# A nanobody against zebrafish NUDT18

A tryptophan on a strand of the target, the 8-oxo-dGDP phosphatase NUDT18 from Danio rerio, was the most distinctive residue of this site. Its broad aromatic side chain lay in a surface otherwise rich in arginines, glutamates and glutamines.

Target sequence: MDSQSSILEENLEKILRGEGLEFDSVAEQVDPVTLRKNVCYIVGAVIFNSKEEVLMVQEAKRECYGRWYLPAGRMEECESILEALQREVREEAGIDCQPITLLLVQEQGPRWVRFIFLAEETGGSLKTTAEADDESLQAHWWDRKSPLPLRAHDILSLIDAGLKYRRNPWFPVTQPVDFPCHVVCQRLFLTFISSRADADDRLWLLMSNNNTSHHPRLPIVVSFRTYISKAVSKLIEDCMPSSYISVHIRGILGVQHNGRIPGKTDGICFNTLVLLENTEEGAEIGSPPSLETDCYRWQEVTNQGLKAKIIERIKDGSVLPFQSL

Starting nanobody (VHH, 128 residues): QVQLQESGGGLVQAGGSLRLSCTTSGRTFSSYAFSWFRQAPGEEREFVGAISWSGGSTDYADSVKGRFTISRDNAKNTFYLQMNSLKTEDTAVYYCAAGSTPDYLYEYWDELTSYDYWGQGTQVTVSS

The two are predicted to dock like this:
Amino acid sequence: MDSQSSILEENLEKILRGEGLEFDSVAEQVDPVTLRKNVCYIVGAVIFNSKEEVLMVQEAKRECYGRWYLPAGRMEECESILEALQREVREEAGIDCQPITLLLVQEQGPRWVRFIFLAEETGGSLKTTAEADDESLQAHWWDRKSPLPLRAHDILSLIDAGLKYRRNPWFPVTQPVDFPCHVVCQRLFLTFISSRADADDRLWLLMSNNNTSHHPRLPIVVSFRTYISKAVSKLIEDCMPSSYISVHIRGILGVQHNGRIPGKTDGICFNTLVLLENTEEGAEIGSPPSLETDCYRWQEVTNQGLKAKIIERIKDGSVLPFQSL
Amino acid sequence: QVQLQESGGGLVQAGGSLRLSCTTSGRTFSSYAFSWFRQAPGEEREFVGAISWSGGSTDYADSVKGRFTISRDNAKNTFYLQMNSLKTEDTAVYYCAAGSTPDYLYEYWDELTSYDYWGQGTQVTVSS
């Protein structure tokens, strides 16, 4: 048995389980990002009670005073993403919560990211008007039907995402994991499926040719100055400049962050699932696209169990969605 | 691609008034808010104020509230900073910015990271 193939398969299983991997150094020189200077991370919570009413907070800020929104706010220095979520829900609603899963990642600007969670109430008590402060005026369970003056209607689709998850959960759940990262980047689980009418599908992964490690590693692309989708597209254009390849970003398998050292670990690594498809009609393709660089290579997934898991994630859409605003 | 160009800077006496303009060209990609920032020598860039895409909401730094007004002229693709009752501490290079942060997220309007596009800056000098 090839020990490099065994290590690769274990690492792929970890990513598929949402466990993450140690962040490798990037090949290019990229300055670390700094929270509140050149990146801004937002957390938001969708929390239902036993009646399927959703937790809402009444805004105290002058521009939206008295209007209602989900518990949400900026991540602070030295916090993990989960710590920020629990702090914001406690501060704004008086509720302790346990995160269940990420529902959606939203991005805007160069480095603005919002993490939307499904969570469950585990303690505390709703903030009353007697406890009003600069964070919020009060909190309330909303039946999603009664009139309520909302700060903005974008939260309706977020609440719906929570309801959809409860009806059809994906597994494994997607939660941020505690790994330091100094930039905003993606580790690419980039796949190509070779299909033939009379044979089993073959699955290929794009691997990095970084020789500082004795085992194959997944590519890392920096998205510091571009949206997630544009960073992926740029890699494809640089490596495989062909008009016959469609790039499908299926979603996020995992999120890595820890934030413990301001200005050094404020980055985020997204483990991103990508499918390439050949758009040329009628072609039977036995091999993945040619690479115009020696920085990467194609690796076939020959482990039948692992191949089946990866193909299922690609085809069934059991991955965390993201949205570029 | 969005390009921003400030104009209207110059020298003015304390207590005076000045109006800055920011002309936009190209398509503003997700431009949900427009803002003014300023930077005095040796200092970090400071939020001055912002206006929503529709012009219906504004926000200002405490140091300029009541003295400065932001407005927009959609027909001219221009937005303005009207500065009244100017003080010597208002001396700075003034920058306009446009960003992709949704304009209903008011609490992020004062963040530099909310803005993708920046002008070159225009100097405002307030003499005593």

All structures and binding effects here came from computation rather than measurement. Numbering is sequential along each chain and follows no antibody scheme. Each round applied swaps to the running best binder, initially the starting design, which could not be placed on the target with confidence.

## The CDR3 loop

Round 1 tried Y106N+D116Q, both in CDR3, and predicted binding remained as poor as that of the running best. Replacing a ring and an acid with neutral amides gave no reliable pose, so there were no contacts to interpret. The starting design stayed.

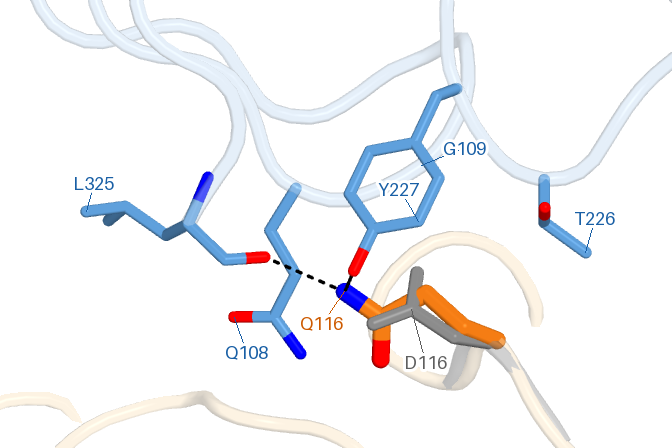
D116Q near target Q108, Y227 and L325, with the old binder laid onto the new pose, the old side chain gray, the new one orange and target residues blue. Each close-up shows one of several predicted models, with close polar atoms joined by dashes; the description keeps to bonds found in a majority of the models.

In round 2, the model said T101S+Y106A+S114V left binding equally poor. Trimming two CDR3 side chains and making a third hydrophobic did not settle the binder on the target, and the swaps were dropped.

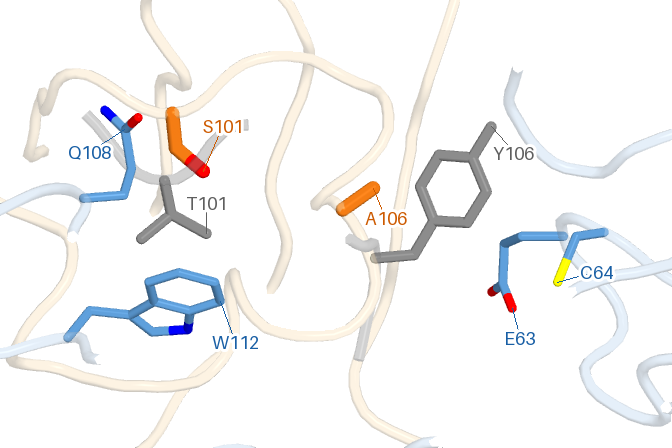
Y106A and T101S, with target E63, C64, Q108 and W112.

The E107D+Y108D variant of round 3 was expected to bind just as poorly as the running best. With adjacent aspartates in CDR3, the binder's placement was still uncertain, and neither swap was kept.

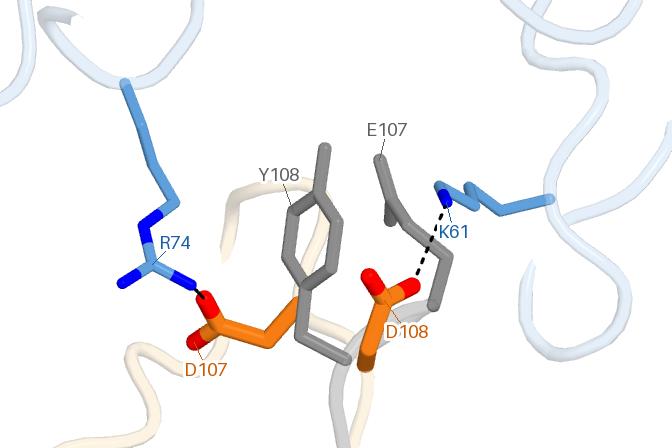
Y108D and E107D near target K61 and R74, with the old binder laid onto the new pose.

Round 4's T101L+Y106S variant, set against the running best, was a stronger predicted binder. A pose emerged in which L101 rested against target Q108 and W112, while S106 made no lasting contact. Leucine plausibly suited the tryptophan's nonpolar face, although neither swap was tested alone. Both were carried forward.

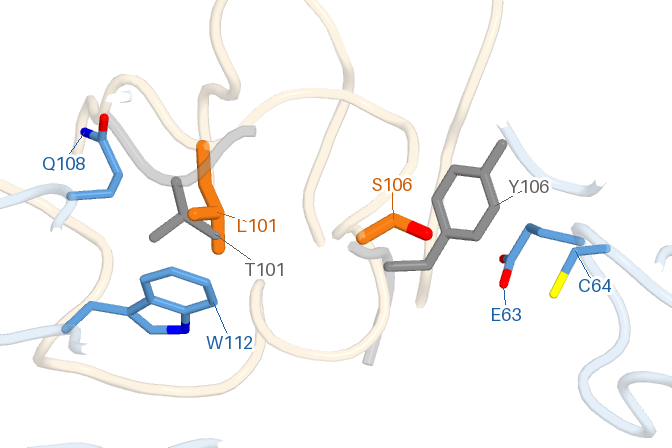
T101L and Y106S, with target E63, C64, Q108 and W112.

## CDR2 and the contacts around target W112

In round 5, the D59Y+K87R variant probably associated less readily than the running best, according to the model. D59 in CDR2 had sat near the like charge of target E63, and framework K87 had made no consistent contact. Removing the apparent repulsion nevertheless left the pose uncertain, which the contacts did not explain. The pair was set aside.

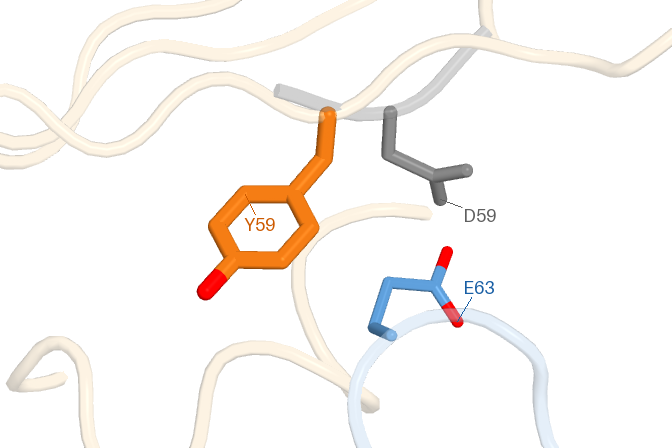
D59Y, with target E63.

In round 6, L101S+Y108F+S114M appeared to compromise predicted binding. L101 had lain against target Q108 and W112, Y108 against target I42, R74 and W112, and S114 had only grazed that tryptophan. The variant lacked a dependable pose and was dropped. Losing the leucine, losing the tyrosine hydroxyl or adding methionine's bulk could each have contributed.

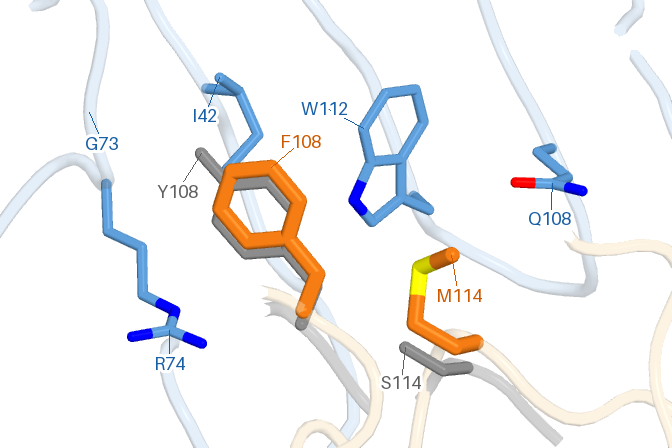
Y108F and S114M, with target I42, R74, Q108 and W112.

Round 7 tried W53G+S100R+Y104W, and predicted binding improved greatly over the running best. Y104 had leaned on target A152 and D154. In a shifted pose, W104 kept the backbone hydrogen bond to target R151 but lay against target Q108, R114 and L325. R100 traded serine's hydrogen bond to target Q108 for packing there and a hydrogen bond to target Y227, while position 53 in CDR2 stayed out of contact.

Binder P102 and L105 also reached target Q108, though binder D110 lost its salt bridge to target R74. The larger ring may have seated the loop better, but its share was not isolated. All three swaps were kept.

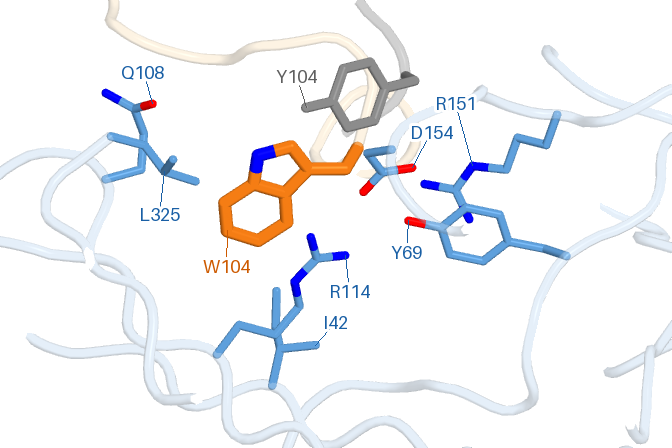
Y104W, with target Q108, R114, R151, D154 and L325.

## The middle of CDR3

In round 8, the model said S106W severely weakened the interface. Serine had only brushed target E63 and R151, and with tryptophan the binder could no longer be placed reliably. There was probably little room here, consistent with the uncertain poses of designs carrying the original tyrosine. Serine stayed.

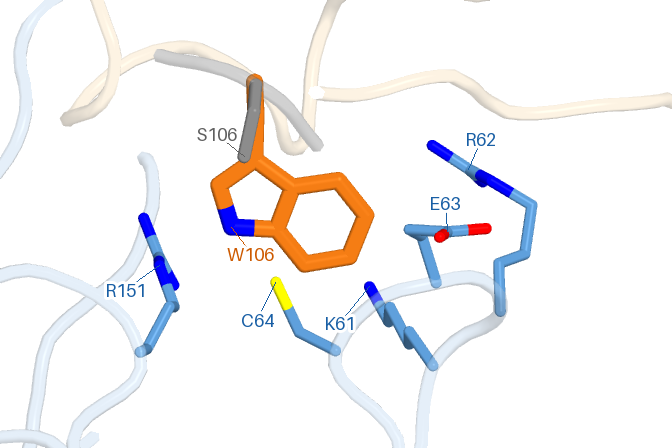
S106W, with target K61, R62, E63, C64 and R151.

The L105I variant of round 9 was expected to bind less tightly than the running best. Both isomers touched target Q108 and W112, but binder D59, Y60 and R100 lost contacts with target E63, R62 and Y227, respectively. Binder D103 gained contacts with target R151 and A152 while nearing the like charge of target D154. Branching closer to the backbone may have nudged the loop. Leucine was retained.

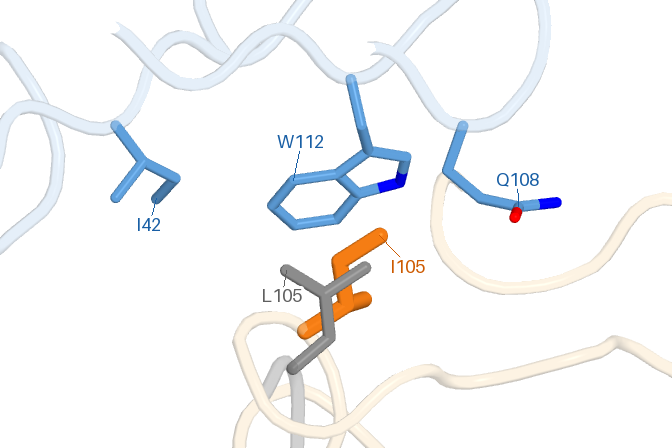
L105I, with target I42, Q108 and W112.

Round 10's E107Y variant, set against the running best, was a weaker predicted binder. The glutamate had formed a salt bridge with target R151 and a backbone hydrogen bond to target E63. Tyrosine instead packed against target K61, C64 and R151, with a backbone hydrogen bond to that lysine. Binder R100, L101 and W104 also lost contacts. In this background the new packing apparently did not repay the losses, and the swap was dropped.

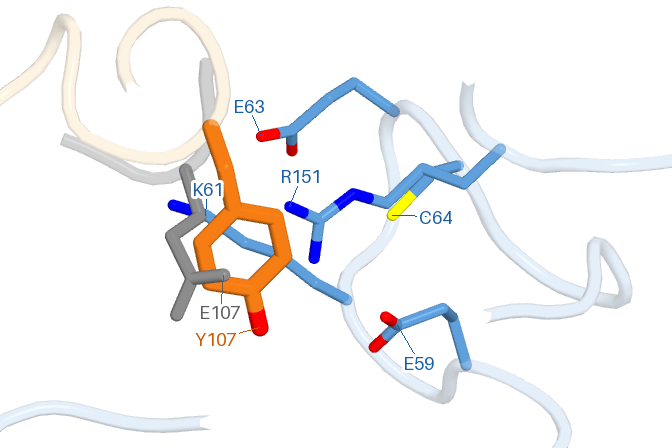
E107Y, with target E59, K61, E63, C64 and R151.

## CDR3 and the target's loops and strands

In round 11, the D103E+E107Y+T113I variant was modelled to associate more readily than the running best. I113 kept threonine's backbone hydrogen bond to target R111 and added packing across target N38, V39, C40, R111 and W112. Where D103 had skimmed target R151, the longer E103 reached target A152 and hydrogen-bonded to the backbone of target H153 and D154, despite the latter's negative charge.

Y107 made the same contacts as in round 10. Since it had been unfavorable alone, the gain presumably depended on one or both companions. All three were carried forward.

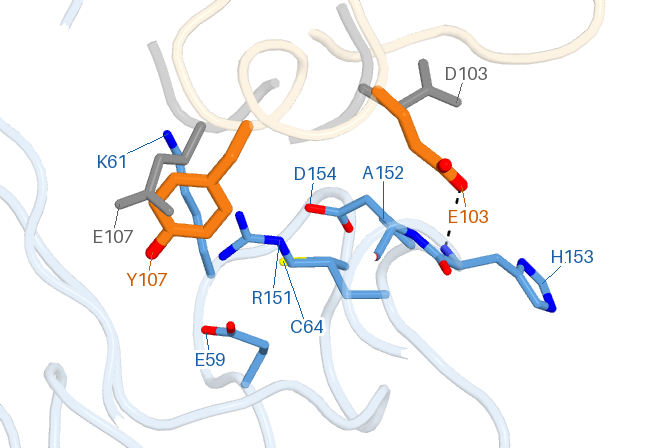
E107Y and D103E, with target K61, C64, R151, A152, H153 and D154.

In round 12, W104E+E111Q+I113Q appeared to compromise predicted binding severely. W104 had been nestled among target I42, Q106, E107, Q108, R114 and L325, E111 had paired with target R74, and I113 had covered the patch around target V39. Making the hydrophobic side chains polar while neutralizing the acid left no trustworthy pose. The damage could not be assigned to one swap, and none was kept.

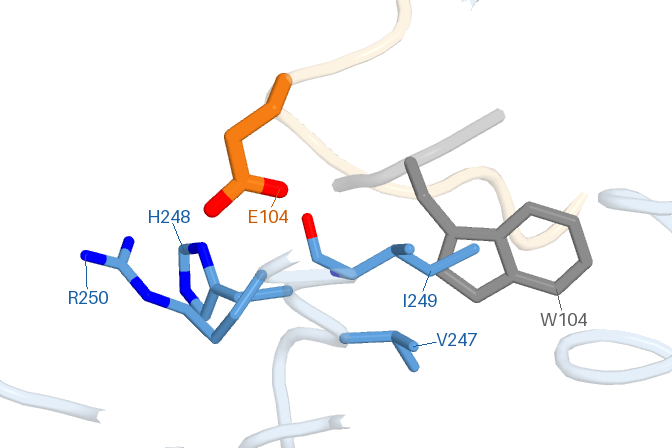
W104E near target V247, H248, I249 and R250, with the old binder laid onto the new pose.

Round 13 tried R27F+F34M+L105I+S106A+L112E, and predicted binding improved slightly. Positions 27 and 34 in CDR1 and 106 and 112 in CDR3 had no persistent target contact before or after. I105 met target Q108 and W112 as leucine had. Elsewhere, W104 reached target V113, and binder R100 and I113 gained backbone hydrogen bonds to target Q108 and W112, respectively. The swapped residues' own contacts did not explain the gain. All five went forward, including the L105I that had fared worse alone.

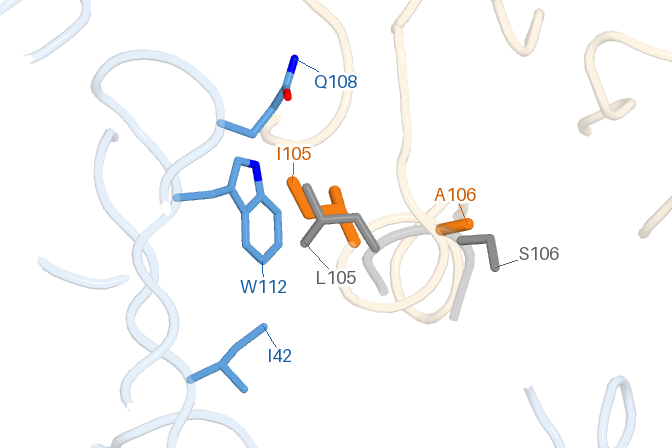
L105I and S106A, with target I42, Q108 and W112.

In round 14, the model said E103Y+Y108L weakened the interface. E103, by then salt-bridged to target R151, gave way to a ring lying against target D154 and L325. L108 still touched target R74 and W112 but missed target I42. The pose shifted, and W104 lost touch with target Q106. Either the missing charge or the smaller side chain at 108 might have mattered, and both swaps were discarded.

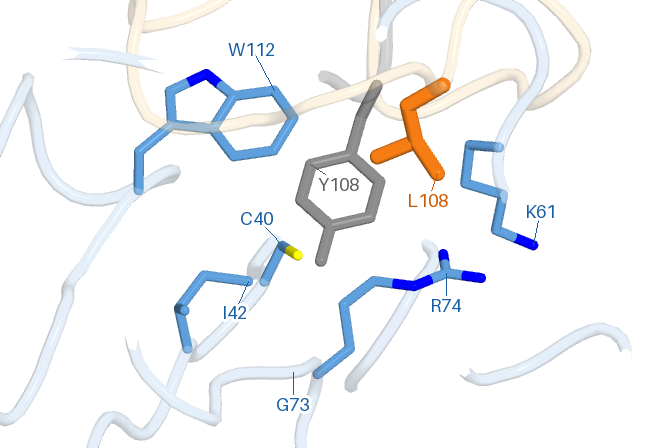
Y108L, with target C40, I42, R74 and W112.

## Around target R62, E63 and R111

The D59R+E103D variant of round 15 was expected to bind slightly more tightly than the running best. D59 had formed a salt bridge with target R62 while pressed against the acidic target E63, whereas R59 engaged neither. The restored D103 gave up the salt bridge to target R151 and lay against target A152 and the like-charged D154. These contacts offered no clear reason for the small gain. Both swaps were kept.

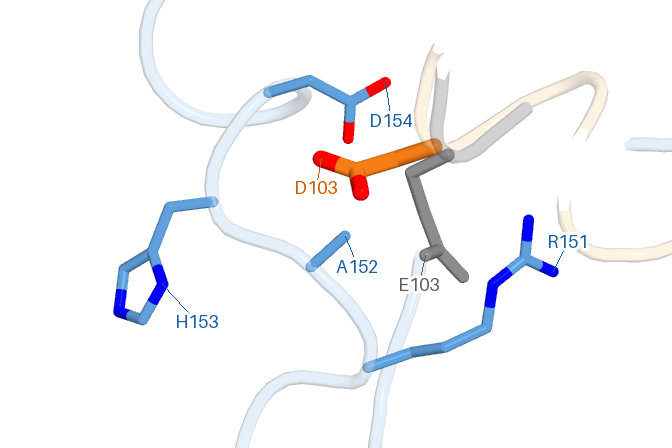
E103D, with target R151, A152, H153 and D154.

Round 16's R59D+Y115F variant, set against the running best, was an equivalent predicted binder. D59 recovered both its attraction to target R62 and its closeness to target E63, effects that may have cancelled. F115 preserved tyrosine's backbone hydrogen bond to target R111, which needed no hydroxyl. The running best was unchanged.

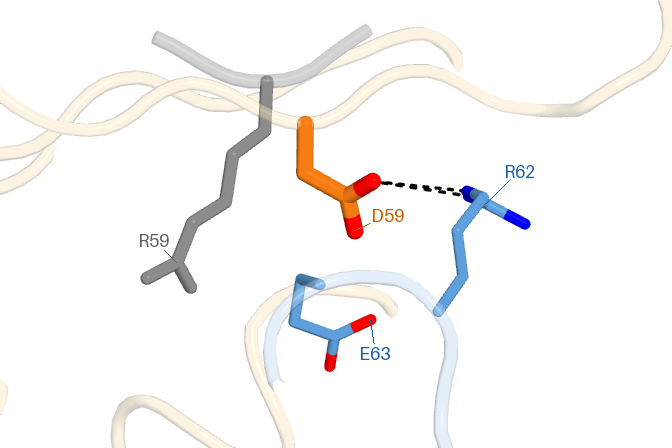
R59D, with target R62 and E63.

In round 17, the W109T+S114T variant was computed to associate less readily than the running best. W109 had rested on target E63, a contact the smaller threonine did not hold, while position 114 remained at the fringe of target R111 and W112. Binder I113 also lost its hold on target W112. A new salt bridge between binder R59 and target E63 apparently did not compensate, and the pair was dropped.

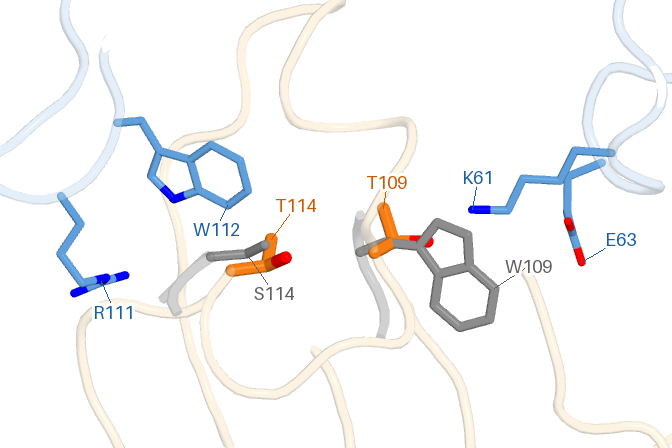
S114T and W109T, with target K61, E63, R111 and W112.

In round 18, R59D+L101F appeared to reduce predicted binding. Neither old residue had been in regular contact with the target. D59 approached target E63, this time without a salt bridge to target R62, and F101 merely grazed target Q108. Binder I113 lost its backbone hydrogen bond to target R111. Because R59D had been tolerated in round 16, suspicion fell on the phenylalanine, though it was not tested alone. Neither swap was kept.

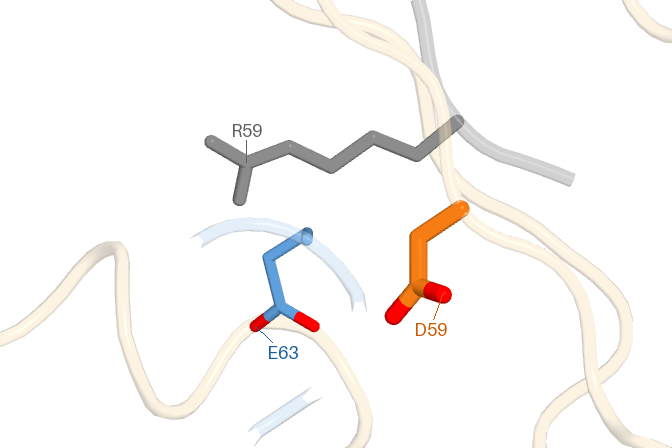
R59D, with target E63.

## The whole interface

The overall best was the design from round 15. It was predicted to bind far better than the start, with moderate confidence in the modelled interface.

Final sequence: QVQLQESGGGLVQAGGSLRLSCTTSGFTFSSYAMSWFRQAPGEEREFVGAISGSGGSTRYADSVKGRFTISRDNAKNTFYLQMNSLKTEDTAVYYCAAGRLPDWIAYYWDEEISYDYWGQGTQVTVSS

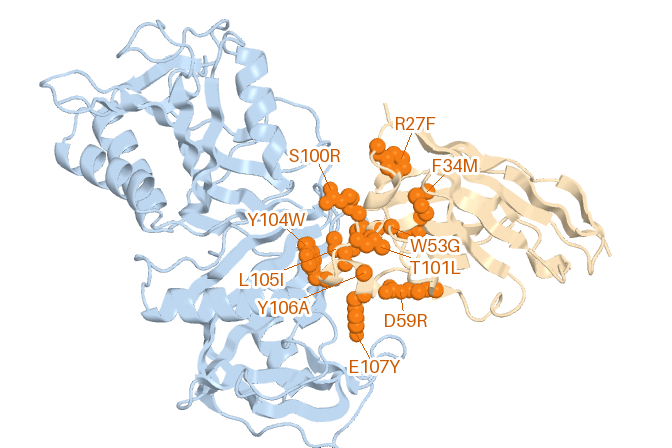
The whole final complex, with the target pale blue, the binder pale orange and side chains that differ from the start as orange spheres.

The predictions favored an interface carried by CDR3, with aromatic and aliphatic side chains gathered around target W112. On the binder, that meant tryptophan at 104 across the target's strands, an aliphatic residue at 105, tyrosine at 108 against target I42 and R74, and isoleucine at 113 along target R36, N38, V39 and C40. P102 and W109 extended the packing, while Y107 and I105 were accepted only alongside other swaps.

Around this core, the favored design paired binder acids with target arginines: D62 with R62, E111 with R74 and D116 with R111. It also kept an acid at 103 and a small residue at 106, whereas position 59 tolerated either charge.

The clearest thing to avoid was bulk at binder position 106. The predictions also disfavored combinations that made 104 and 113 polar while neutralizing 111, or that removed the rings at 108 or 109, although those swaps were only ever judged in groups.